A nanobody against a stress-response A/B barrel protein

The starting design was a 117-residue nanobody that sat across a helical stretch and a neighbouring strand of its target, a stress-response A/B barrel domain-containing protein from flowering plants (Mesangiospermae).

Target sequence: MEEGEVKHIVLAKFKESVSEEEIQESIKQYANLVNLVPSMKAFSWGKDLSKENMQQGFTHVFESTFESTQGVAEYVSHPSHVEYATLLLSQLDNVIVVDYKPTPVRL

Starting nanobody: QLQLVESGGGLVQAGGSLRLSCTASGSGYIMGWFRQGPGKEREFVASILAITGSTYYVDSVKGRFTISRDNAKNTLYLQMNSLKSEDTAVYYCAAIQIPGGKVHDHWGKGTRVTVSS

The two are predicted to dock like this:
Amino acid sequence: MEEGEVKHIVLAKFKESVSEEEIQESIKQYANLVNLVPSMKAFSWGKDLSKENMQQGFTHVFESTFESTQGVAEYVSHPSHVEYATLLLSQLDNVIVVDYKPTPVRL
Amino acid sequence: QLQLVESGGGLVQAGGSLRLSCTASGSGYIMGWFRQGPGKEREFVASILAITGSTYYVDSVKGRFTISRDNAKNTLYLQMNSLKSEDTAVYYCAAIQIPGGKVHDHWGKGTRVTVSS
């Protein structure tokens, strides 16, 4: 039985020393992992829009889609990911990473 | 606070080998090597992700250098084979720790490698 899709969520707070131009270049490199890593099927990102003051300083959300947990494992060990993770982490003050499988909810 | 101490640098003839060591006072999520040649900017050489052992190398050293780690000794290695004069640089050990989601960068003081032709 094939495993359902997995969402890979990264919450980020960039260092103040990292310019908006550098952030946009970093995002382009993140997005390009879709082209370099076969198991990575989709990527999107956004800035925090919350108004409840509960974001804990995180400013950016990155979402990647994989077809399986094996796909995430292949991504994590992939040389292009190791290269990009080294860059991204050097630009951040804080990071949270969560992997989950969407569970359908009937209402 | 993580302490990183490099050793193993020296003078070697082109085509020769050296093994660099970096003794760490703890573990990093990502550890790696950077180098700075005379009159050049610091450049990435290799990194290793601690939890999977996955590695990445800059193209210019791929196939010649091997990064590895001894978890029991908290020691990072860079095996440098088939050395070229272009590899002459100060080599820096680096680590990233993320305690509670907070990212900390750590750097050693460096060890000098000189490759003579």

All structures and outcomes here were computed, with each verdict resting on a predicted interface and none on a measurement. Numbering is sequential along each chain and follows no antibody scheme.

On the helical side, binder Y29, I30, I96 and I98 gathered around target L89. Binder Y56 lay against target P79, V82 and E83, while binder S47 and S54 made hydrogen bonds to target T86 and S77, respectively. Along the strand, G101 and V103 of the binder's CDR3 paired backbone to backbone with target V95 and D93, and binder D105 formed a salt bridge with target K15. Each step was made on the best design so far, called the parent sequence, and judged against it.

1. The first replacement was S54→G, in CDR2, where the serine had rested on target S77 and hydrogen-bonded to its backbone. The variant came out about level in the prediction and was not kept. Glycine only grazed target S77 and V82, which suggested that the serine's hydrogen bond brought little net benefit in this setting.

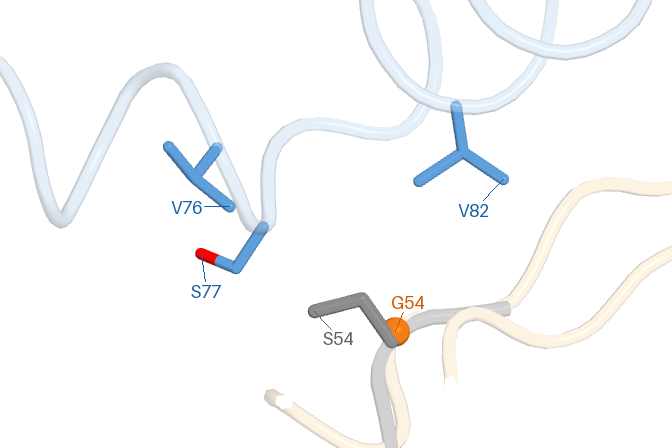
S54→G near target V76, S77 and V82, with the old side chain in gray, the new residue in orange and the target's residues in blue. Throughout, dashed lines are the polar contacts of just the one model drawn; the text counts only contacts that most of the models share.

2. V103→D/D105→Q changed CDR3 in two places. The valine had packed against target L92, D93 and N94 and shared a backbone hydrogen bond with D93, while the aspartate had paired with target K15. Together the replacements were expected to reduce affinity greatly, and they were dropped. No reliable binding pose emerged. A carboxylate beside target D93 could have been repelled, and glutamine could not form the salt bridge, but this step could not separate the two effects.

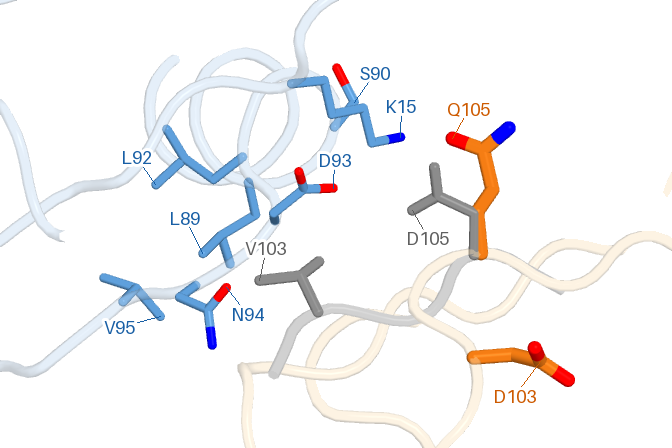
V103→D/D105→Q laid onto the parent's pose, with target K15, L92, D93 and N94.

3. V103→H changed only the valine that lay against target L92, D93 and N94. This design fell far behind in the prediction and could not be placed on the target with confidence. A change at binder position 103 was therefore enough to do the damage. Possibly the larger, more polar ring fitted poorly where valine, a good strand former, had supported the backbone pairing.

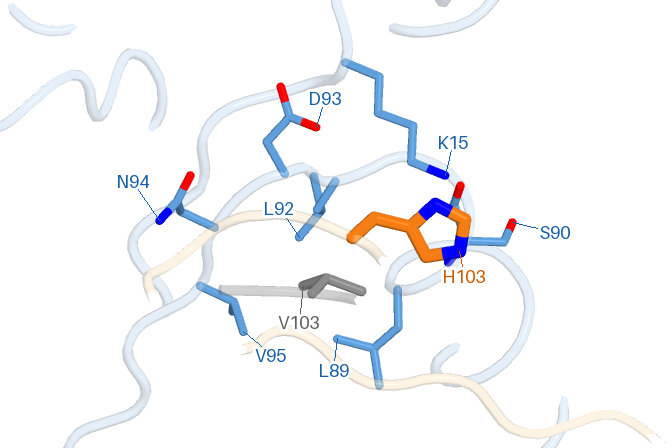
V103→H laid onto the parent's pose, beside target L92, D93, N94 and V95.

4. In T52→L/I98→V, the CDR2 threonine had only brushed target V76, whereas the CDR3 isoleucine had packed against target L89 and V95. Predicted affinity was essentially unchanged, and the parent sequence stayed. Binder L52 now reached target V76, and binder I30 and L49 gained contact with target T86 and V82, respectively. The shorter V98, however, let go of target L89 and scarcely met V95. Gains in one place may have offset losses in the other.

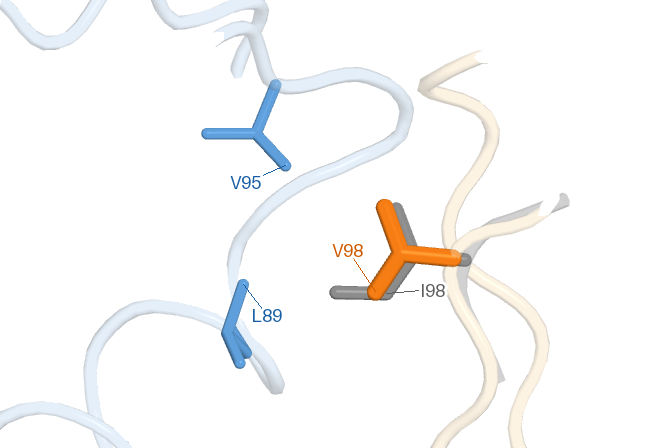
The I98→V replacement with target L89 and V95.

5. I30→L/T52→V combined a change to the CDR1 isoleucine, which had leaned on target A85 and L89, with one to the threonine at the edge of target V76. The pair came out ahead in the prediction and became the parent sequence. Binder L30 now packed against target T86, and binder V52 against target S77. Leucine's different branching may have suited the helix, and trading a hydroxyl for a methyl may have made position 52 easier to bury. Neither could be credited from this step alone.

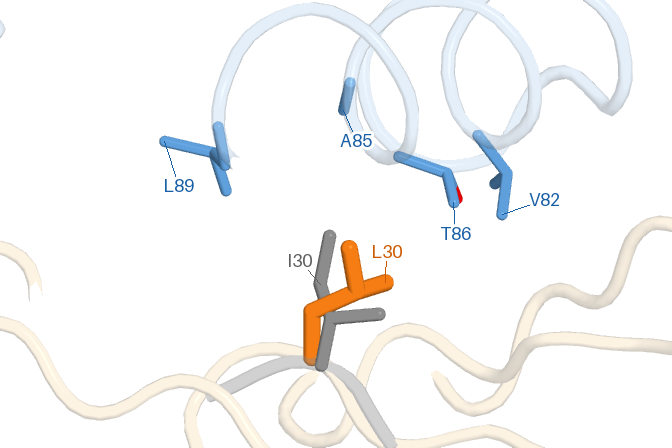
The I30→L replacement with target V82, A85, T86 and L89.

6. V103→Y put an aromatic ring in place of the valine that met target L92, D93 and N94. A large loss of affinity was predicted, with no dependable pose, and the variant was discarded. Taken with the histidine result, this suggested that the site beside the target strand needed a compact aliphatic side chain.

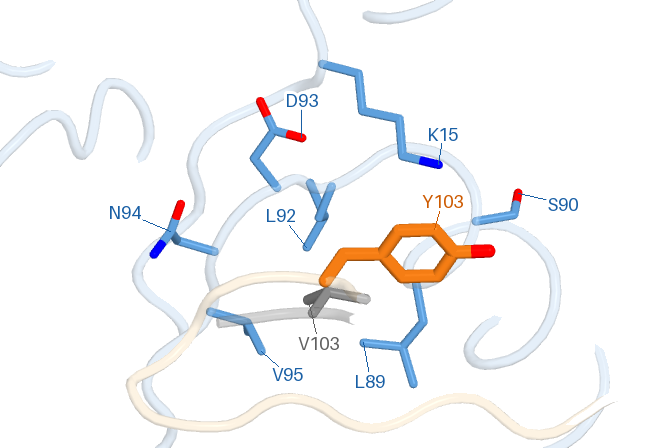
V103→Y laid onto the parent's pose, beside target L92, D93, N94 and V95.

7. G101→A added a methyl group to the CDR3 glycine whose backbone was hydrogen-bonded to that of target V95. The prediction hardly moved, so glycine stayed. Alanine preserved the bond and touched the target's I96, and binder V103 gained contact with target V95. There was evidently room for a methyl, but the added packing brought no clear benefit.

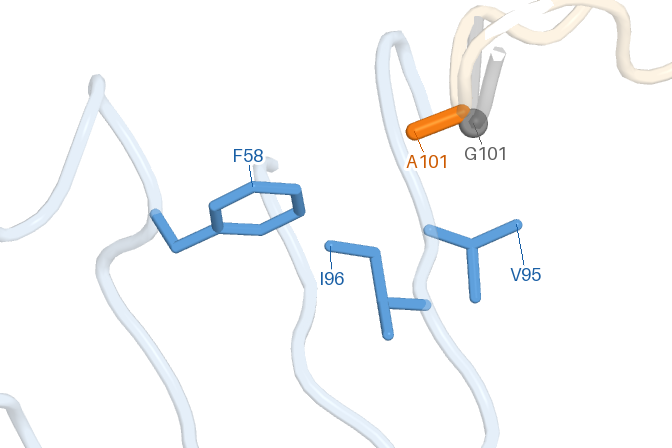
G101→A with target F58, V95 and I96.

8. Y56→R replaced the tyrosine at the end of CDR2, which in this parent lay on target V82 and E83 and hydrogen-bonded to E83. The variant came out far behind in the prediction and was set aside. It had no trustworthy pose to inspect. Although arginine can pair with glutamate, its flexible, charged side chain probably could not stand in for a flat ring against the helix.

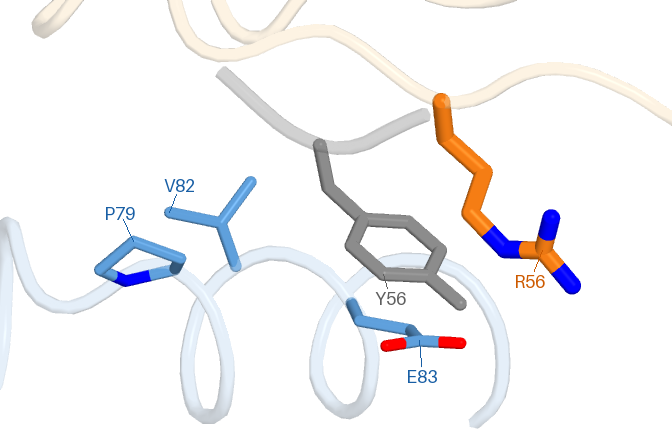
Y56→R with target P79, V82 and E83.

9. With L30→F, the CDR1 leucine resting on target T86 gave way to a bulkier hydrophobic residue. This was expected to reduce affinity sharply, and leucine was retained. The complex could not be modelled confidently. Since both isoleucine and leucine had been accommodated, the likeliest explanation was that the rigid ring crowded the target helix.

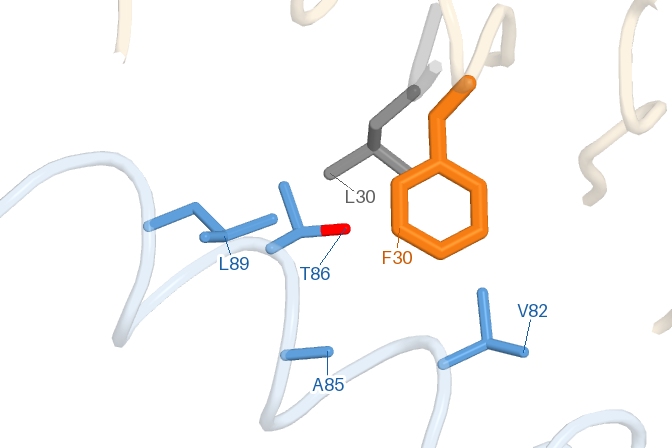
L30→F with target V82, A85, T86 and L89.

10. S54→G was tried on the parent carrying L30 and V52, again removing a serine that touched target S77 and bonded to its backbone. This time the replacement was expected to enhance affinity, and it was carried forward. Glycine made only glancing contact with target S77 and V82. Elsewhere, binder L30 gained target L89, and the salt bridge from binder D105 to target K15 disappeared. Glycine may have let the altered loops settle differently on the helix, and the contrast with step 1 showed that its value depended on the surrounding sequence.

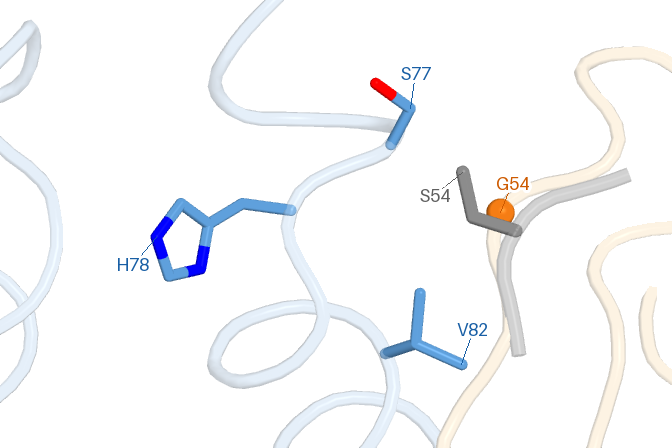
S54→G with target S77, H78 and V82.

11. G101→A was made in the new parent, where the glycine still paired with the backbone of target V95. The two designs finished about even in the prediction, and the parent sequence stood. As before, alanine kept the hydrogen bond and reached target I96, a contact that seemed to add little.

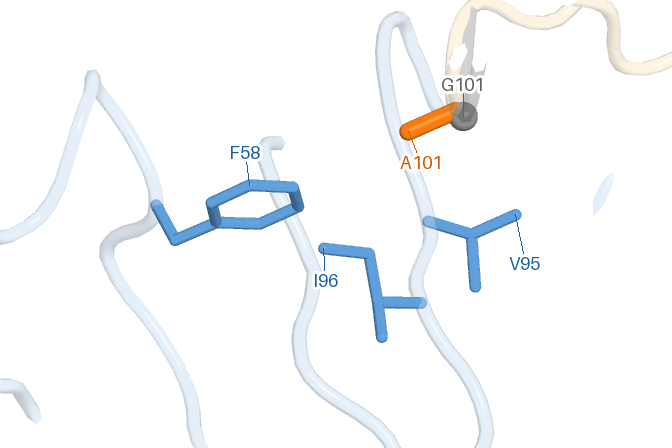
G101→A beside target F58, V95 and I96.

12. V52→T restored the original threonine in place of a valine that by now sat against target V76. The reversal came out behind in the prediction, so valine stayed. Threonine touched both target V76 and S77, but binder L30 lost target L89 and binder L49 lost target V82. Because the two residues are close in shape, the hydroxyl was the likely cause, perhaps by shifting the loop at the expense of hydrophobic packing elsewhere. This step isolated a preference for valine over threonine, at least in this background.

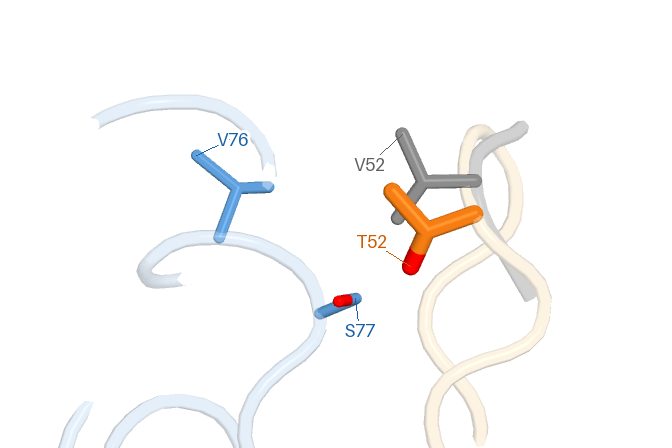
V52→T with target V76 and S77.

13. L49→I moved the branch point of a CDR2 side chain that had spanned target V76 and V82. The prediction put the variant ahead, and it became the parent sequence. Isoleucine kept target V82 but no longer packed against V76, so the contacts alone did not explain the gain. Its more restricted, β-branched side chain may have steadied the loop.

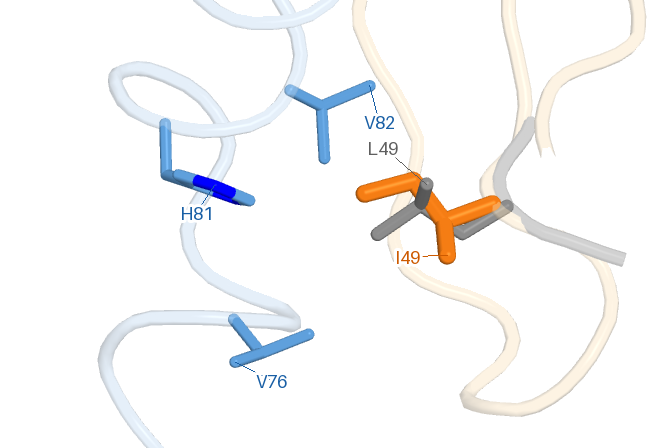
L49→I with target V76, H81 and V82.

14. G101→A was then applied with I49 in place, the glycine again being bonded through its backbone to target V95. Expected affinity stayed about the same, and the replacement was not adopted. The bond persisted and the methyl again met target I96, consistent with a position that worked mainly through its backbone.

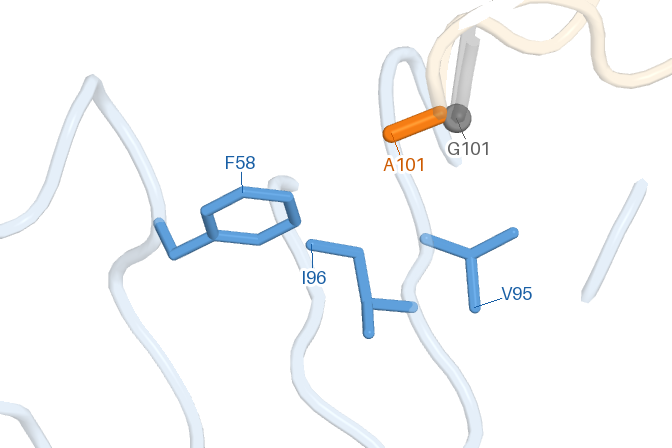
G101→A near target F58, V95 and I96.

15. Y56→F removed the hydroxyl from the tyrosine that covered target P79, V82 and E83 and hydrogen-bonded to E83. It made no appreciable difference to the prediction, and tyrosine remained. Phenylalanine still lay on target V82 and E83, without the hydrogen bond or the P79 contact. Set beside the arginine result, this pointed to the ring as the important part.

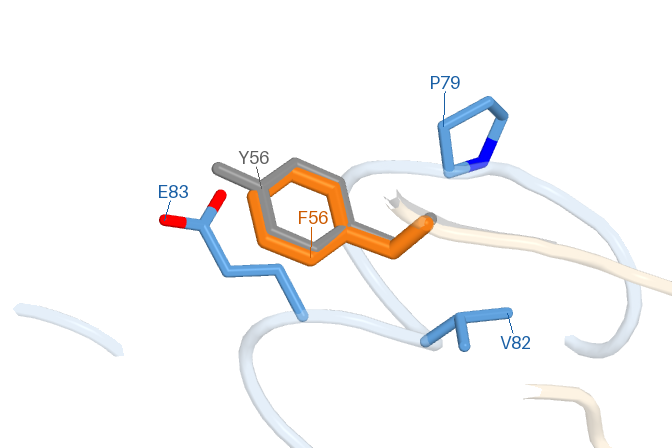
Y56→F with target P79, V82 and E83.

16. T55→V altered a CDR2 threonine that only skimmed target S77, P79 and V82. The variant ran level with the parent sequence in the prediction and was not kept. Valine made the same faint contacts. The exchange of hydroxyl for methyl had mattered at binder position 52, but this side chain was probably too peripheral to benefit.

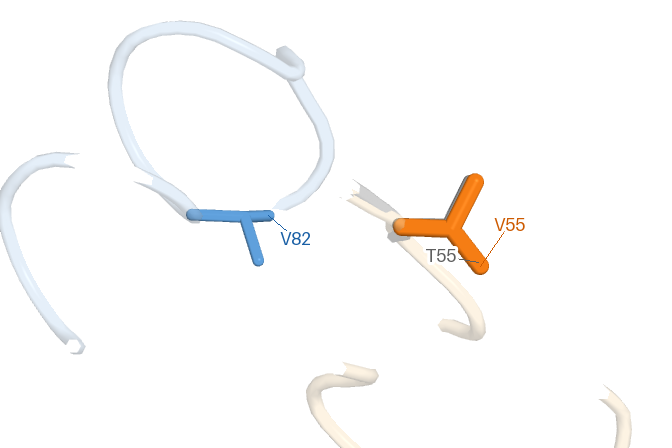
T55→V with target V82.

17. Y29→S shortened the CDR1 tyrosine that lay against target L89. Affinity was expected to fall steeply, and the parent sequence was retained. Serine found no consistent contact with the target, and binder I98 also lost target L89. The salt bridge from binder D105 to target K15 returned but did not compensate. The tyrosine had probably both covered target L89 and helped organize the binder side chains around it.

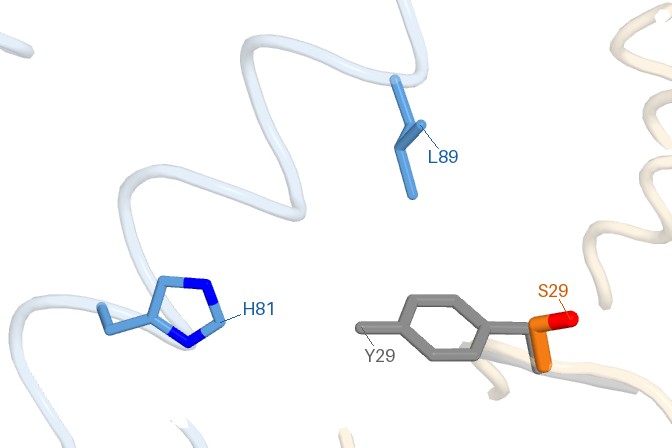
Y29→S with target H81 and L89.

The best design was the one from step 13, carrying I30→L/L49→I/T52→V/S54→G. It came out far ahead of the starting nanobody in the prediction, with a confidently modelled interface.

Final nanobody: QLQLVESGGGLVQAGGSLRLSCTASGSGYLMGWFRQGPGKEREFVASIIAIVGGTYYVDSVKGRFTISRDNAKNTLYLQMNSLKSEDTAVYYCAAIQIPGGKVHDHWGKGTRVTVSS

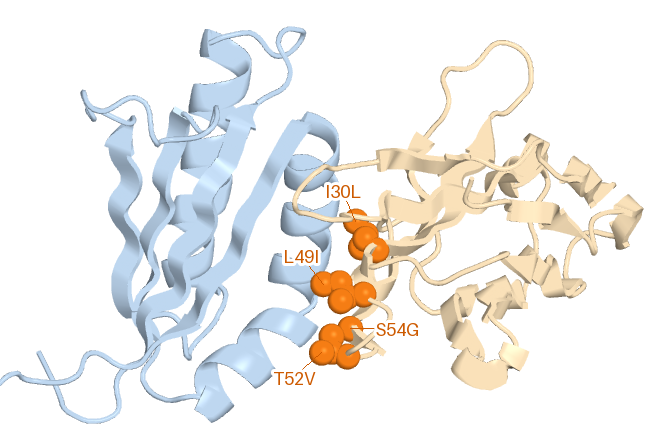
The whole final complex, with the target in pale blue, the binder in pale orange and the side chains that differ from the start as orange spheres.

The predictions favored a binder that enclosed target L89 in hydrophobic side chains, here Y29, L30, I96 and I98, while pairing its CDR3 backbone with target D93 and V95. Along that strand they favored compact valine at binder position 103 and accepted glycine or alanine at 101. Over target V82 and E83 they favored an aromatic ring at binder position 56, with or without a hydroxyl. The rest of CDR2 did best with nonpolar, β-branched residues at 49 and 52 and, once L30 and V52 were present, glycine at 54. Binder F44 and S47 also met target T86 in the final model, but neither was varied.

The changes to avoid, by the same predictions, were a bulky ring at binder position 30 or 103, a small polar residue at 29, arginine at 56 and a return to threonine at 52. Aspartate at 103 was suspect too, though it was never tried alone. The salt bridge to target K15 and the hydrogen bonds to target S77 and E83 appeared dispensable, so well-fitted nonpolar packing was the better guide to predicted affinity on this surface.